The binder, a nanobody, covers a patch formed by a helix and the loop leading into it, on an exonuclease domain-containing protein from Cytophagales. All structures and effects described here come from computer prediction and may not reflect real binding.

Target: MRYLSIDLETSGSDPLTCQIIEFAAVLEDTHAPDVPVEELPYLRLAVHYEIICGNVAALAMNARLLQELADAEQKNNLPPDHCVAAEVLPRFAEFLDAQQVNRKRALLTAGKNFASFDLPFIHNLPGYGELLTISNAVIDPALLYLDWQKDRKLPNMSTCKERASLSEIVSHQALDDARDVVRLLRPFYKRFVEPDQQGEAL

Starting nanobody: EVQLVESGGGLVQTGDSLRLSCAASGSIVSKYTVAWFRQAPGKQRELVARVTSFDVTYYADFAKVRFTISRDTAKQTVYLQMSSLRPEDTAVYYCAVDIANPGYWGQGTQVTVSS

Co-folded model of the target and the binder:
């Protein structure tokens, strides 16, 4: 199957008062897991506003992104991967169409805590519902890395990466984090594949 | 093959209007965001305006009042209507499509605005 790993960077946690400042999507095909994750089709957008409002901790975490936005505004030169909020879903729809993803069906997506955190922000973007919709049934990698004996809640991204023998460092850049979700999911694609075929797929 | 051909540039006087055209190959205008950029001598190339394949537009601050971007999908052409031209609008104007890195660019069309 194909799914979209989507991650956001936001100015805070409240989708009513805070804003999306980075949007990233990576298209994965579970039938082609040998393609390097960095070579998968992707969209990355830095999102501009006249005023960014948010939480101090979230803004501080995104200091490099905020500097990137400020530099582009000062030069009055928005790169192709920079946009305004009204452009995010139109640009995503163009990406989906270029990859021959059917936008008339609710998109299958993956992400850590995506349904409860990221999806409400996406619902607020202009064009949601008209251009595309996202299924509430989201692939969350945290369940696959849950230690039933020791954990008291679903593991965070750093813990999932440790248990997958990846770098525990979370970059908090939307494209890198979206790629990490694909890396977390790939070990589990063969659970129902016939045993004699598993060696060829890896 | 992506091909972008700009036309409609020329020498005009302050206060005049021009319409630039960007003819695109294939179905480019129907599928992708198309942008107009400009570059004056000795300056960096700057975004003027862009339009998505869903008719969502964006304008640089200097262009918001005086310039209008539009599409004709039947002709696969994107237009930049420029009005109230000023000498500082003198530049080579390029259309571009961002479907690969580096993006695809036309050859440009010269606009010269005299006093």
């Amino acid at each position: 199957m194909r799914y979209l790993s989507i991650d956001l960077e936001t100015s805070g946690s409240d989708p009513l008062t805070c804003q999306i400042i980075e949007f990233a999507a990576v298209l994965e095909d579970t039938h082609a897991p040998d393609v390097p994750v960095e070579e998968l089709p992707y969209l990355r957008l830095a999102v501009h506003y006249e005023i960014i409002c948010g939480n101090v901790a979230a803004l501080a975490m995104n200091a490099r992104l905020l500097q990137e936005l400020a530099d582009a505004e000062q030069k009055n030169n928005l790169p192709p991967d920079h946009c305004v909020a009204a452009e995010v879903l139109p640009r995503f729809a163009e990406f989906l169409d270029a990859q021959q993803v059917n936008r008339k069906r609710a998109l299958l997506t993956a992400g850590k805590n995506f349904a409860s955190f990221d999806l409400p922000f996406i619902h607020n973007l202009p064009g949601y519902g008209e251009l595309l919709t996202i299924s509430n049934a989201v692939i969350d990698p945290a369940l696959l890395y849950l230690d039933w004996q020791k954990d008291r809640k679903l593991p965070n991204m750093s813990t999932c990466k440790e248990r997958a023998s990846l770098s525990e460092i979370v970059s908090h850049q939307a494209l890198d984090d979206a790629r990490d979700v694909v890396r977390l999911l790939r070990p589990f694609y063969k659970r129902f594949v016939e045993p004699d075929q598993q060696g060829e797929a890896l | 093959e992506v091909q972008l051909v700009e036309s409609g540039g020329g020498l005009v006087q302050t206060g005049d209007s021009l319409r630039l055209s960007c003819a695109a190959s294939g179905s480019i205008v129907s599928k992708y965001t198309v942008a107009w950029f400009r570059q004056a001598p000795g300056k960096q190339r700057e975004l003027v305006a862009r339009v998505t394949s869903f008719d969502v537009t964006y304008y640089a601050d200097f262009a918001k009042v005086r310039f209008t971007i539009s599409r004709d999908t039947a002709k696969q052409t994107v237009y930049l209507q420029m009005s109230s031209l000023r000498p500082e609008d003198t530049a080579v104007y390029y259309c571009a499509v961002d479907i690969a890195n580096p993006g695809y660019w036309g050859q440009g069309t010269q606009v010269t605005v005299s006093s």

Numbering runs sequentially along each chain, without an antibody scheme. The target helix presents charged Glu87, Arg91 and Glu94 around nonpolar Ala86, Pro90 and Ala93, while the loop offers Leu78, Pro80 and Val84. Each design is compared with the baseline, the best binder up to that point.

## Design 1: position 50

Binding is evaluated for p.Arg50Ile, which is predicted to hurt it severely. The binder's Arg50, in CDR2, forms a salt bridge with target Glu87 and a hydrogen bond to the His82 backbone, despite lying near the like charge of Arg91. Isoleucine can supply neither bond, which may be why no reliable complex emerges.

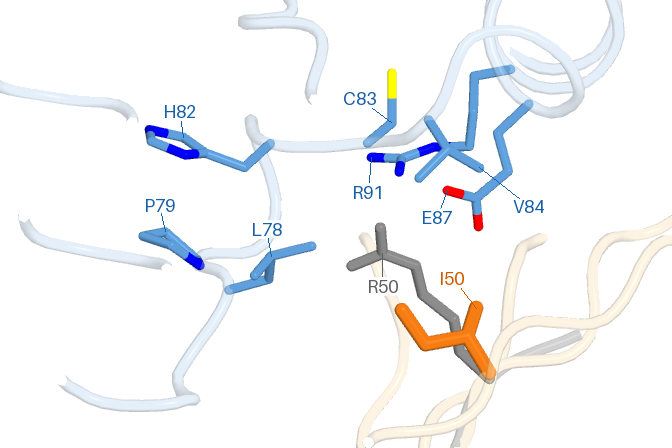
The p.Arg50Ile variant is laid onto the baseline pose, with the old side chain gray, the new one orange, and target residues, including His82, Glu87 and Arg91, blue. These views use one predicted model apiece and draw its polar contacts as dashes; the text goes by what most predictions agree on, which may be fewer bonds.

## Design 2: position 98

All told, the p.Asp98Arg variant is expected to bind much more weakly. In CDR3, Asp98 rests against target Pro80 and pairs with Arg91. Arginine keeps only the proline contact and is probably repelled by Arg91. The binder's Arg50 also loses its bond to target His82.

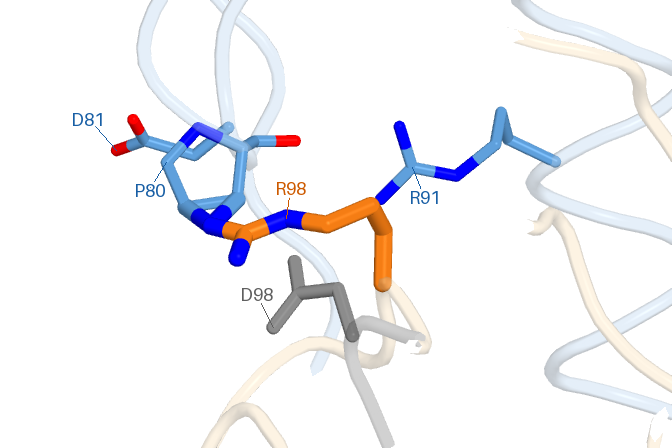
The p.Asp98Arg site is shown with target Pro80, Asp81 and Arg91.

## Design 3: position 98

Carrying p.Asp98Tyr, the binder outperforms the baseline in predicted binding. The salt bridge disappears, but tyrosine lies against both target Pro80 and Arg91, and Arg91 is no longer close to binder Thr33 or Arg50. An aromatic face suits proline rings and arginine side chains, which plausibly repays the lost charge pair. Tyr98 joins the baseline.

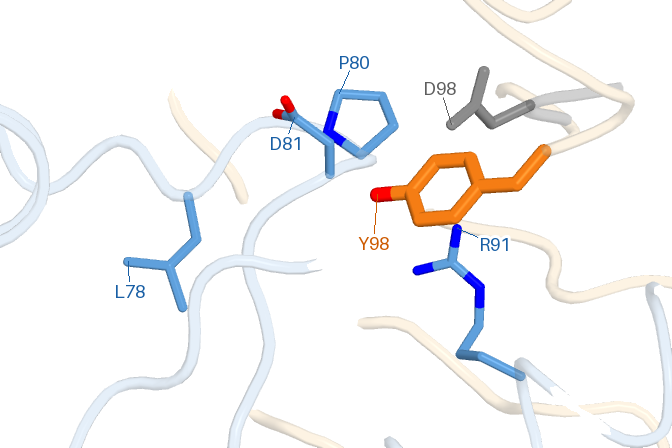
The p.Asp98Tyr site is shown with target Leu78, Pro80, Asp81 and Arg91.

## Design 4: position 98

The p.Tyr98Ile variant is a weaker binder than the baseline in the model. Isoleucine meets target Pro80 but not Arg91, which again touches binder Thr33. Nonpolar character alone seems insufficient without tyrosine's reach and flat face.

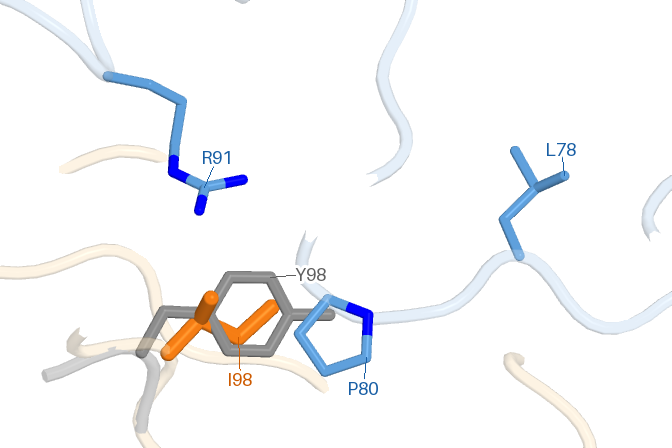
The p.Tyr98Ile site is shown with target Leu78, Pro80 and Arg91.

## Design 5: position 32

If p.Tyr32Met is applied, predicted binding goes down sharply. Tyr32, in CDR1, only grazes target Glu94 and Ala98. Methionine still brushes Glu94, and binder Leu47 gains contact with target Leu78. These small changes do not explain so large a loss.

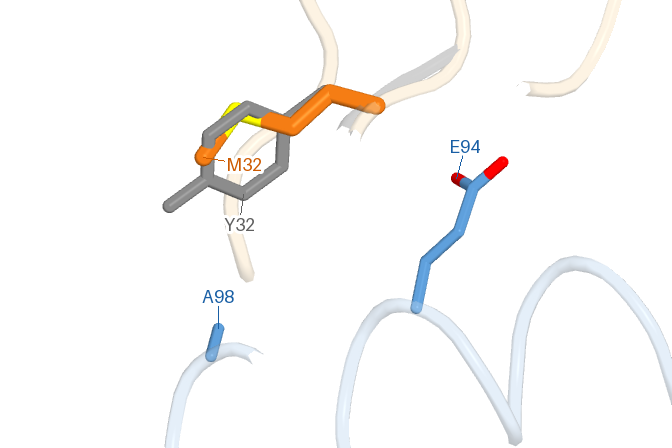
The p.Tyr32Met site is shown with target Glu94 and Ala98.

## Design 6: positions 33 and 58

Given p.Thr33Arg and p.Tyr58Leu, computed binding drops steeply, and the binder cannot be placed with confidence. In the baseline, Thr33 of CDR1 hydrogen-bonds to target Glu94 through backbone and side chain, while Tyr58 of CDR2 covers Leu78 and Val84. Arginine may crowd the helix and leucine may cover less of the loop, but their effects cannot be separated.

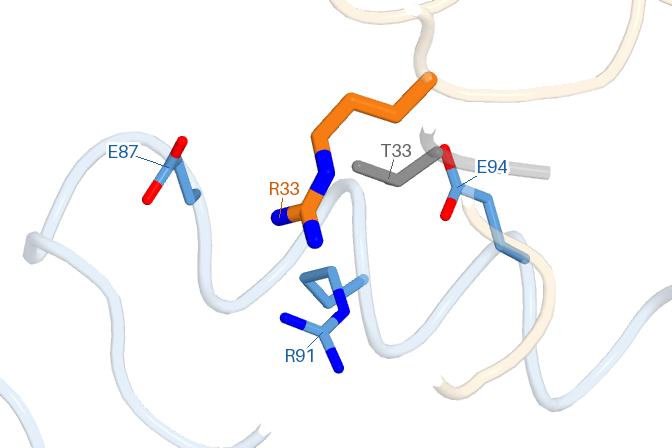
The p.Thr33Arg site is shown with target Glu87, Arg91 and Glu94.

## Design 7: position 54

Evaluated next is p.Phe54Tyr, which hurts modelled binding. Phe54, in CDR2, sits against target Pro90, Ala93, Arg103 and Leu131. Tyrosine keeps the nonpolar contacts and hydrogen-bonds to Arg103 instead of packing against it, while binder Asn101 loses a hydrogen bond to target Tyr42. The added hydroxyl may not repay the cost of shedding its water.

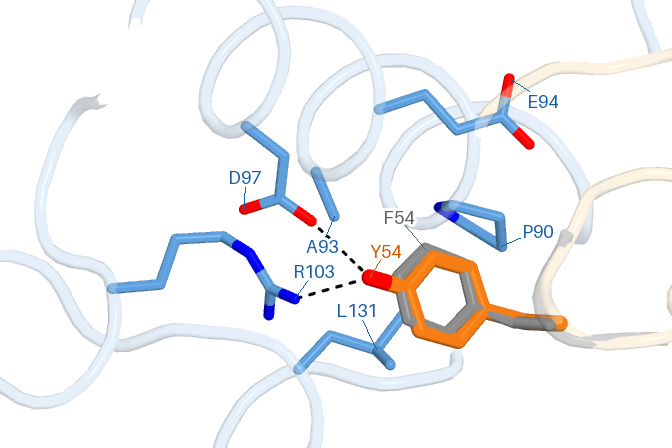
The p.Phe54Tyr site is shown with target Pro90, Ala93, Arg103 and Leu131.

## Design 8: positions 58 and 98

Overall, the variant with p.Tyr58Arg and p.Tyr98Asp is predicted to bind far more weakly, with no dependable pose. It gives up the rings that meet target Leu78 and Val84, and Pro80 and Arg91, respectively. Since Asp98 restores the starting residue, only Arg58 distinguishes this variant from the starting nanobody, which does dock. A charge probably suits the nonpolar Leu78 and Val84 poorly.

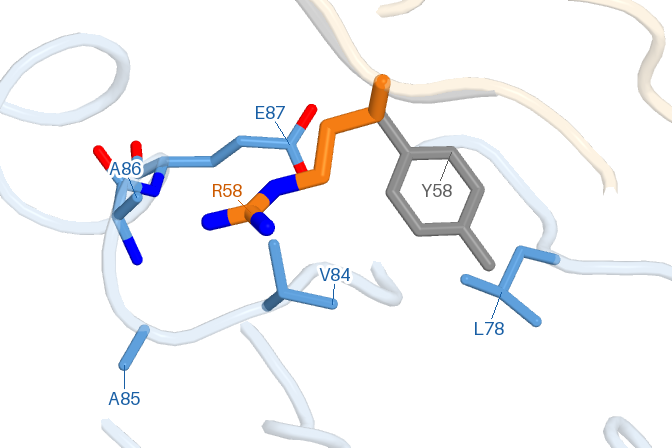
The p.Tyr58Arg site, laid onto the baseline pose, is shown with target Leu78, Val84 and Glu87.

## Design 9: position 52

With p.Thr52Arg, the binder falls far short of the baseline in expected binding. The compact Thr52 of CDR2 fits against target Pro90, whereas arginine yields no convincing complex. There is probably too little room for a long, charged side chain.

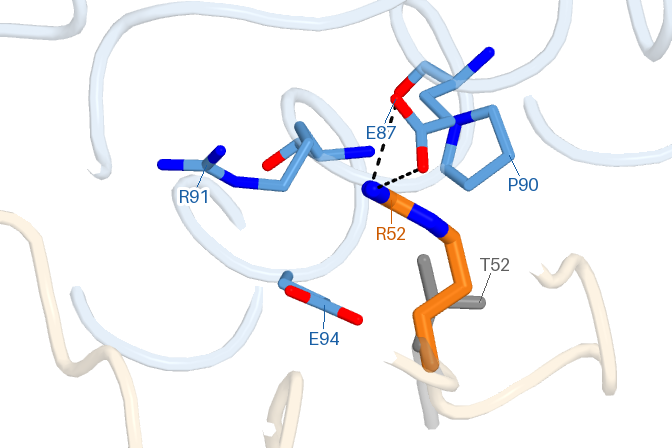
The p.Thr52Arg site is shown with target Glu87, Pro90, Arg91 and Glu94.

## Design 10: position 31

The p.Lys31His variant is essentially no different from the baseline in predicted binding. Either residue at this CDR1 position merely skims target Glu94, so the lysine's charge appears to contribute little. Lys31 stays.

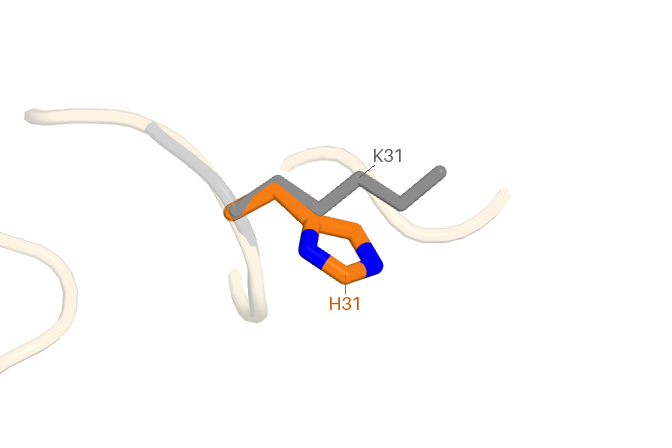
The p.Lys31His site is shown, with no target residue near enough to be drawn.

## Design 11: position 98

If p.Tyr98Trp is introduced, binding is expected to go down. Tryptophan keeps contact with target Pro80 but misses Arg91, and binder Phe54 parts from target Arg103. The larger ring system seems unable to settle as tyrosine does, so aromaticity alone is not enough.

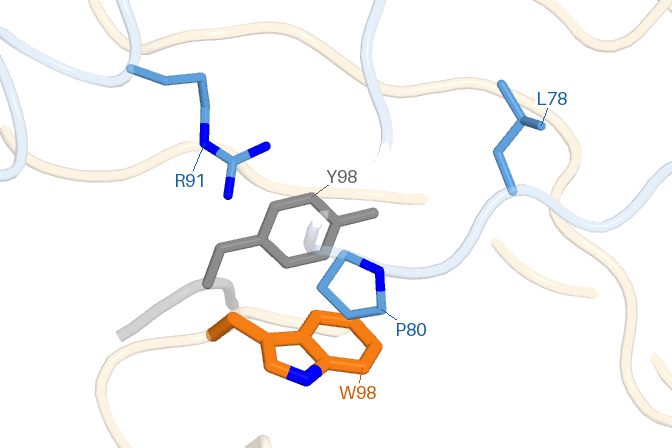
The p.Tyr98Trp site is shown with target Leu78, Pro80 and Arg91.

## Design 12: positions 102 and 103

Given p.Pro102Asp and p.Gly103Ala, modelled binding rises. Neither original CDR3 residue steadily touches the target, and their replacements only graze Pro80. The larger changes are next door: binder Ala100 gains a backbone hydrogen bond to target Arg91, and binder Asn101 exchanges its bond to Tyr42 for one to the Arg44 backbone, also meeting Leu43. Replacing proline and glycine alters backbone preferences and may reseat the loop. Neither mutation can be credited alone, and both enter the baseline.

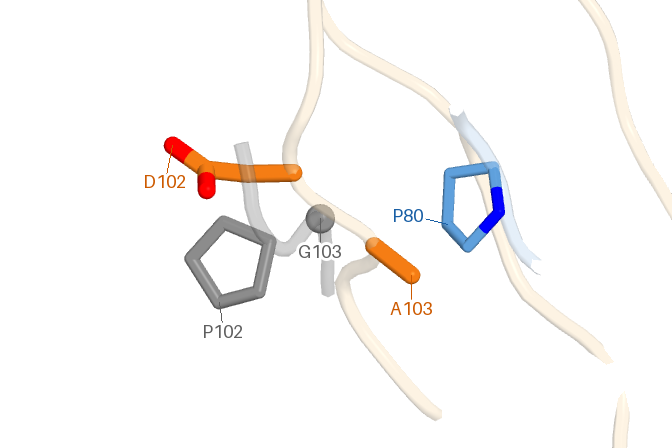
The p.Pro102Asp and p.Gly103Ala sites are shown with target Pro80.

## Design 13: position 50

Evaluation of p.Arg50Tyr indicates that it greatly hurts predicted binding. Tyrosine touches and hydrogen-bonds to target Glu87, but the salt bridge and the bond to the His82 backbone are gone. Together with isoleucine, this suggests that the site needs arginine's charge and reach.

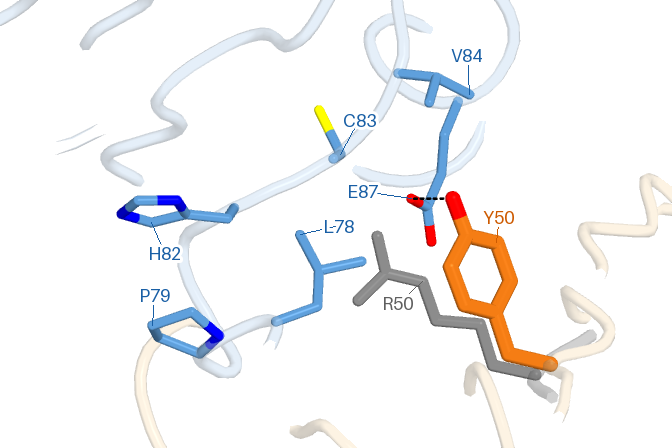
The p.Arg50Tyr site is shown with target His82, Val84 and Glu87.

## Design 14: positions 31 and 54

On balance, the variant with p.Lys31Arg and p.Phe54Met binds about as well as the baseline in the model. Arg31, like lysine, scarcely reaches target Glu94. Met54 retains Pro90 but gives up Ala93, Arg103 and Leu131. Those contacts may be dispensable, although the mutations could offset each other. Neither is carried forward.

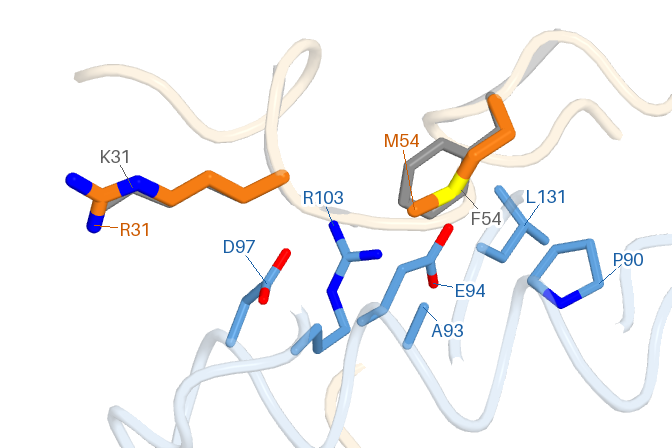
The p.Lys31Arg and p.Phe54Met sites are shown with target Pro90, Ala93, Glu94 and Leu131.

## Design 15: positions 53 and 56

Carrying p.Ser53Pro and p.Val56Trp in CDR2, the binder badly underperforms the baseline in computed binding. Proline, with neither hydroxyl nor backbone NH, still touches target Glu94 but loses serine's hydrogen bonds to it. Tryptophan keeps valine's contacts with Ala86 and Pro90 and adds Pro126, Gly127 and Leu131. Binder Phe54 and Tyr58 gain contacts too, while Asn101 leaves target Leu43. The extra packing may not compensate for the lost bonds, but either mutation could be responsible.

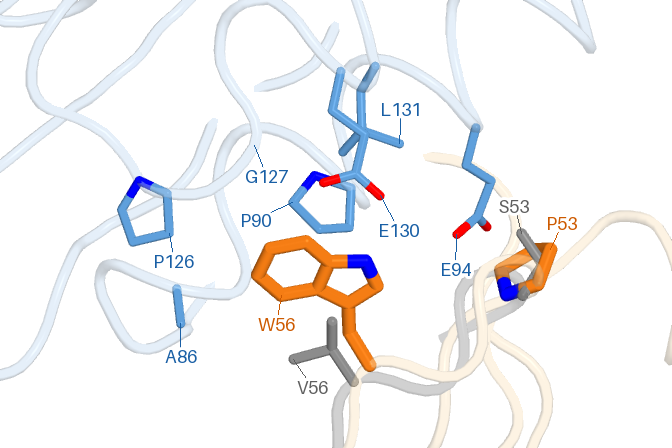
The p.Ser53Pro and p.Val56Trp sites are shown with target Ala86, Pro90, Glu94 and Leu131.

## Design 16: positions 52 and 101

The variant with p.Thr52Lys and p.Asn101Leu is predicted to be a far weaker binder than the baseline, and its placement is uncertain. Lysine, like arginine earlier, puts a long, charged side chain where threonine meets target Pro90. Leucine lacks the amide of Asn101, which lies along target Tyr42, Leu43 and Arg44 and bonds to the Arg44 backbone. Either change could account for the loss.

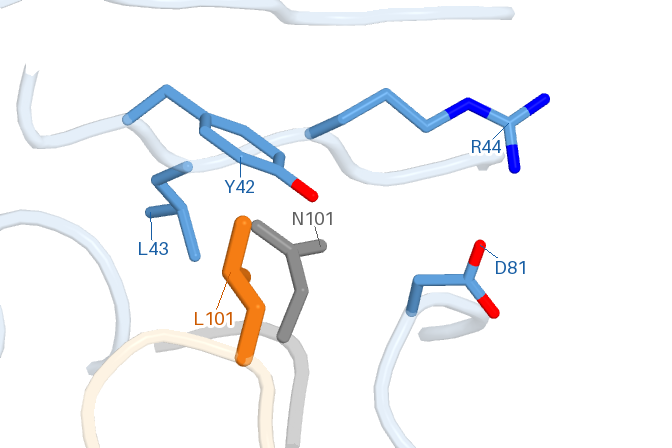
The p.Asn101Leu site, laid onto the baseline pose, is shown with target Tyr42, Leu43 and Arg44.

## What the target asks of a binder

Design 12 is the best overall, combining p.Asp98Tyr, p.Pro102Asp and p.Gly103Ala. Its interface is confidently modelled, and it is predicted to bind far better than the starting nanobody.

Final nanobody: EVQLVESGGGLVQTGDSLRLSCAASGSIVSKYTVAWFRQAPGKQRELVARVTSFDVTYYADFAKVRFTISRDTAKQTVYLQMSSLRPEDTAVYYCAVYIANDAYWGQGTQVTVSS

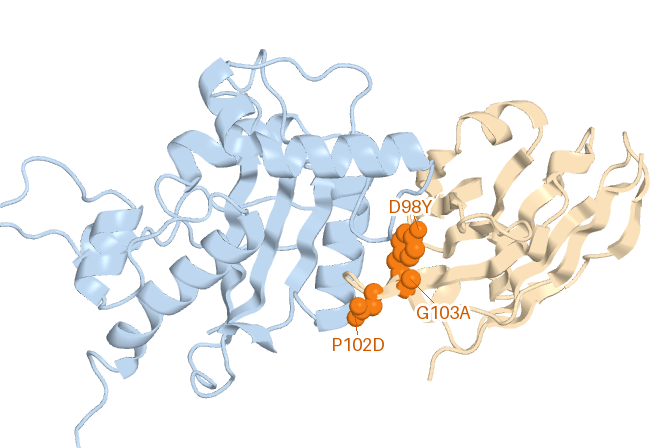
The final complex is shown with the target pale blue, the binder pale orange, and side chains that differ from the start as orange spheres.

The predictions favor a binder that keeps its polar anchors: Arg50 for target Glu87 and the His82 backbone, and probably the small hydrogen-bonding Thr33 and Ser53 for Glu94. Around them, they favor compact Thr52 against target Pro90, Tyr58 over Leu78 and Val84, and Tyr98 spanning Pro80 and Arg91. The binder's Asp102 and Ala103 are favored as a pair, with Asn101 lying along the target strand at Arg44. Tyr32 is worth keeping, though the reason is unclear. Binder position 31 appears tolerant, and position 54 seems to prefer a nonpolar side chain.

The predictions disfavor long, positively charged residues at binder positions 52, 58 and 98, and the loss of arginine at 50. They also caution against adding bulk or a hydrogen bond at the expense of an existing fit.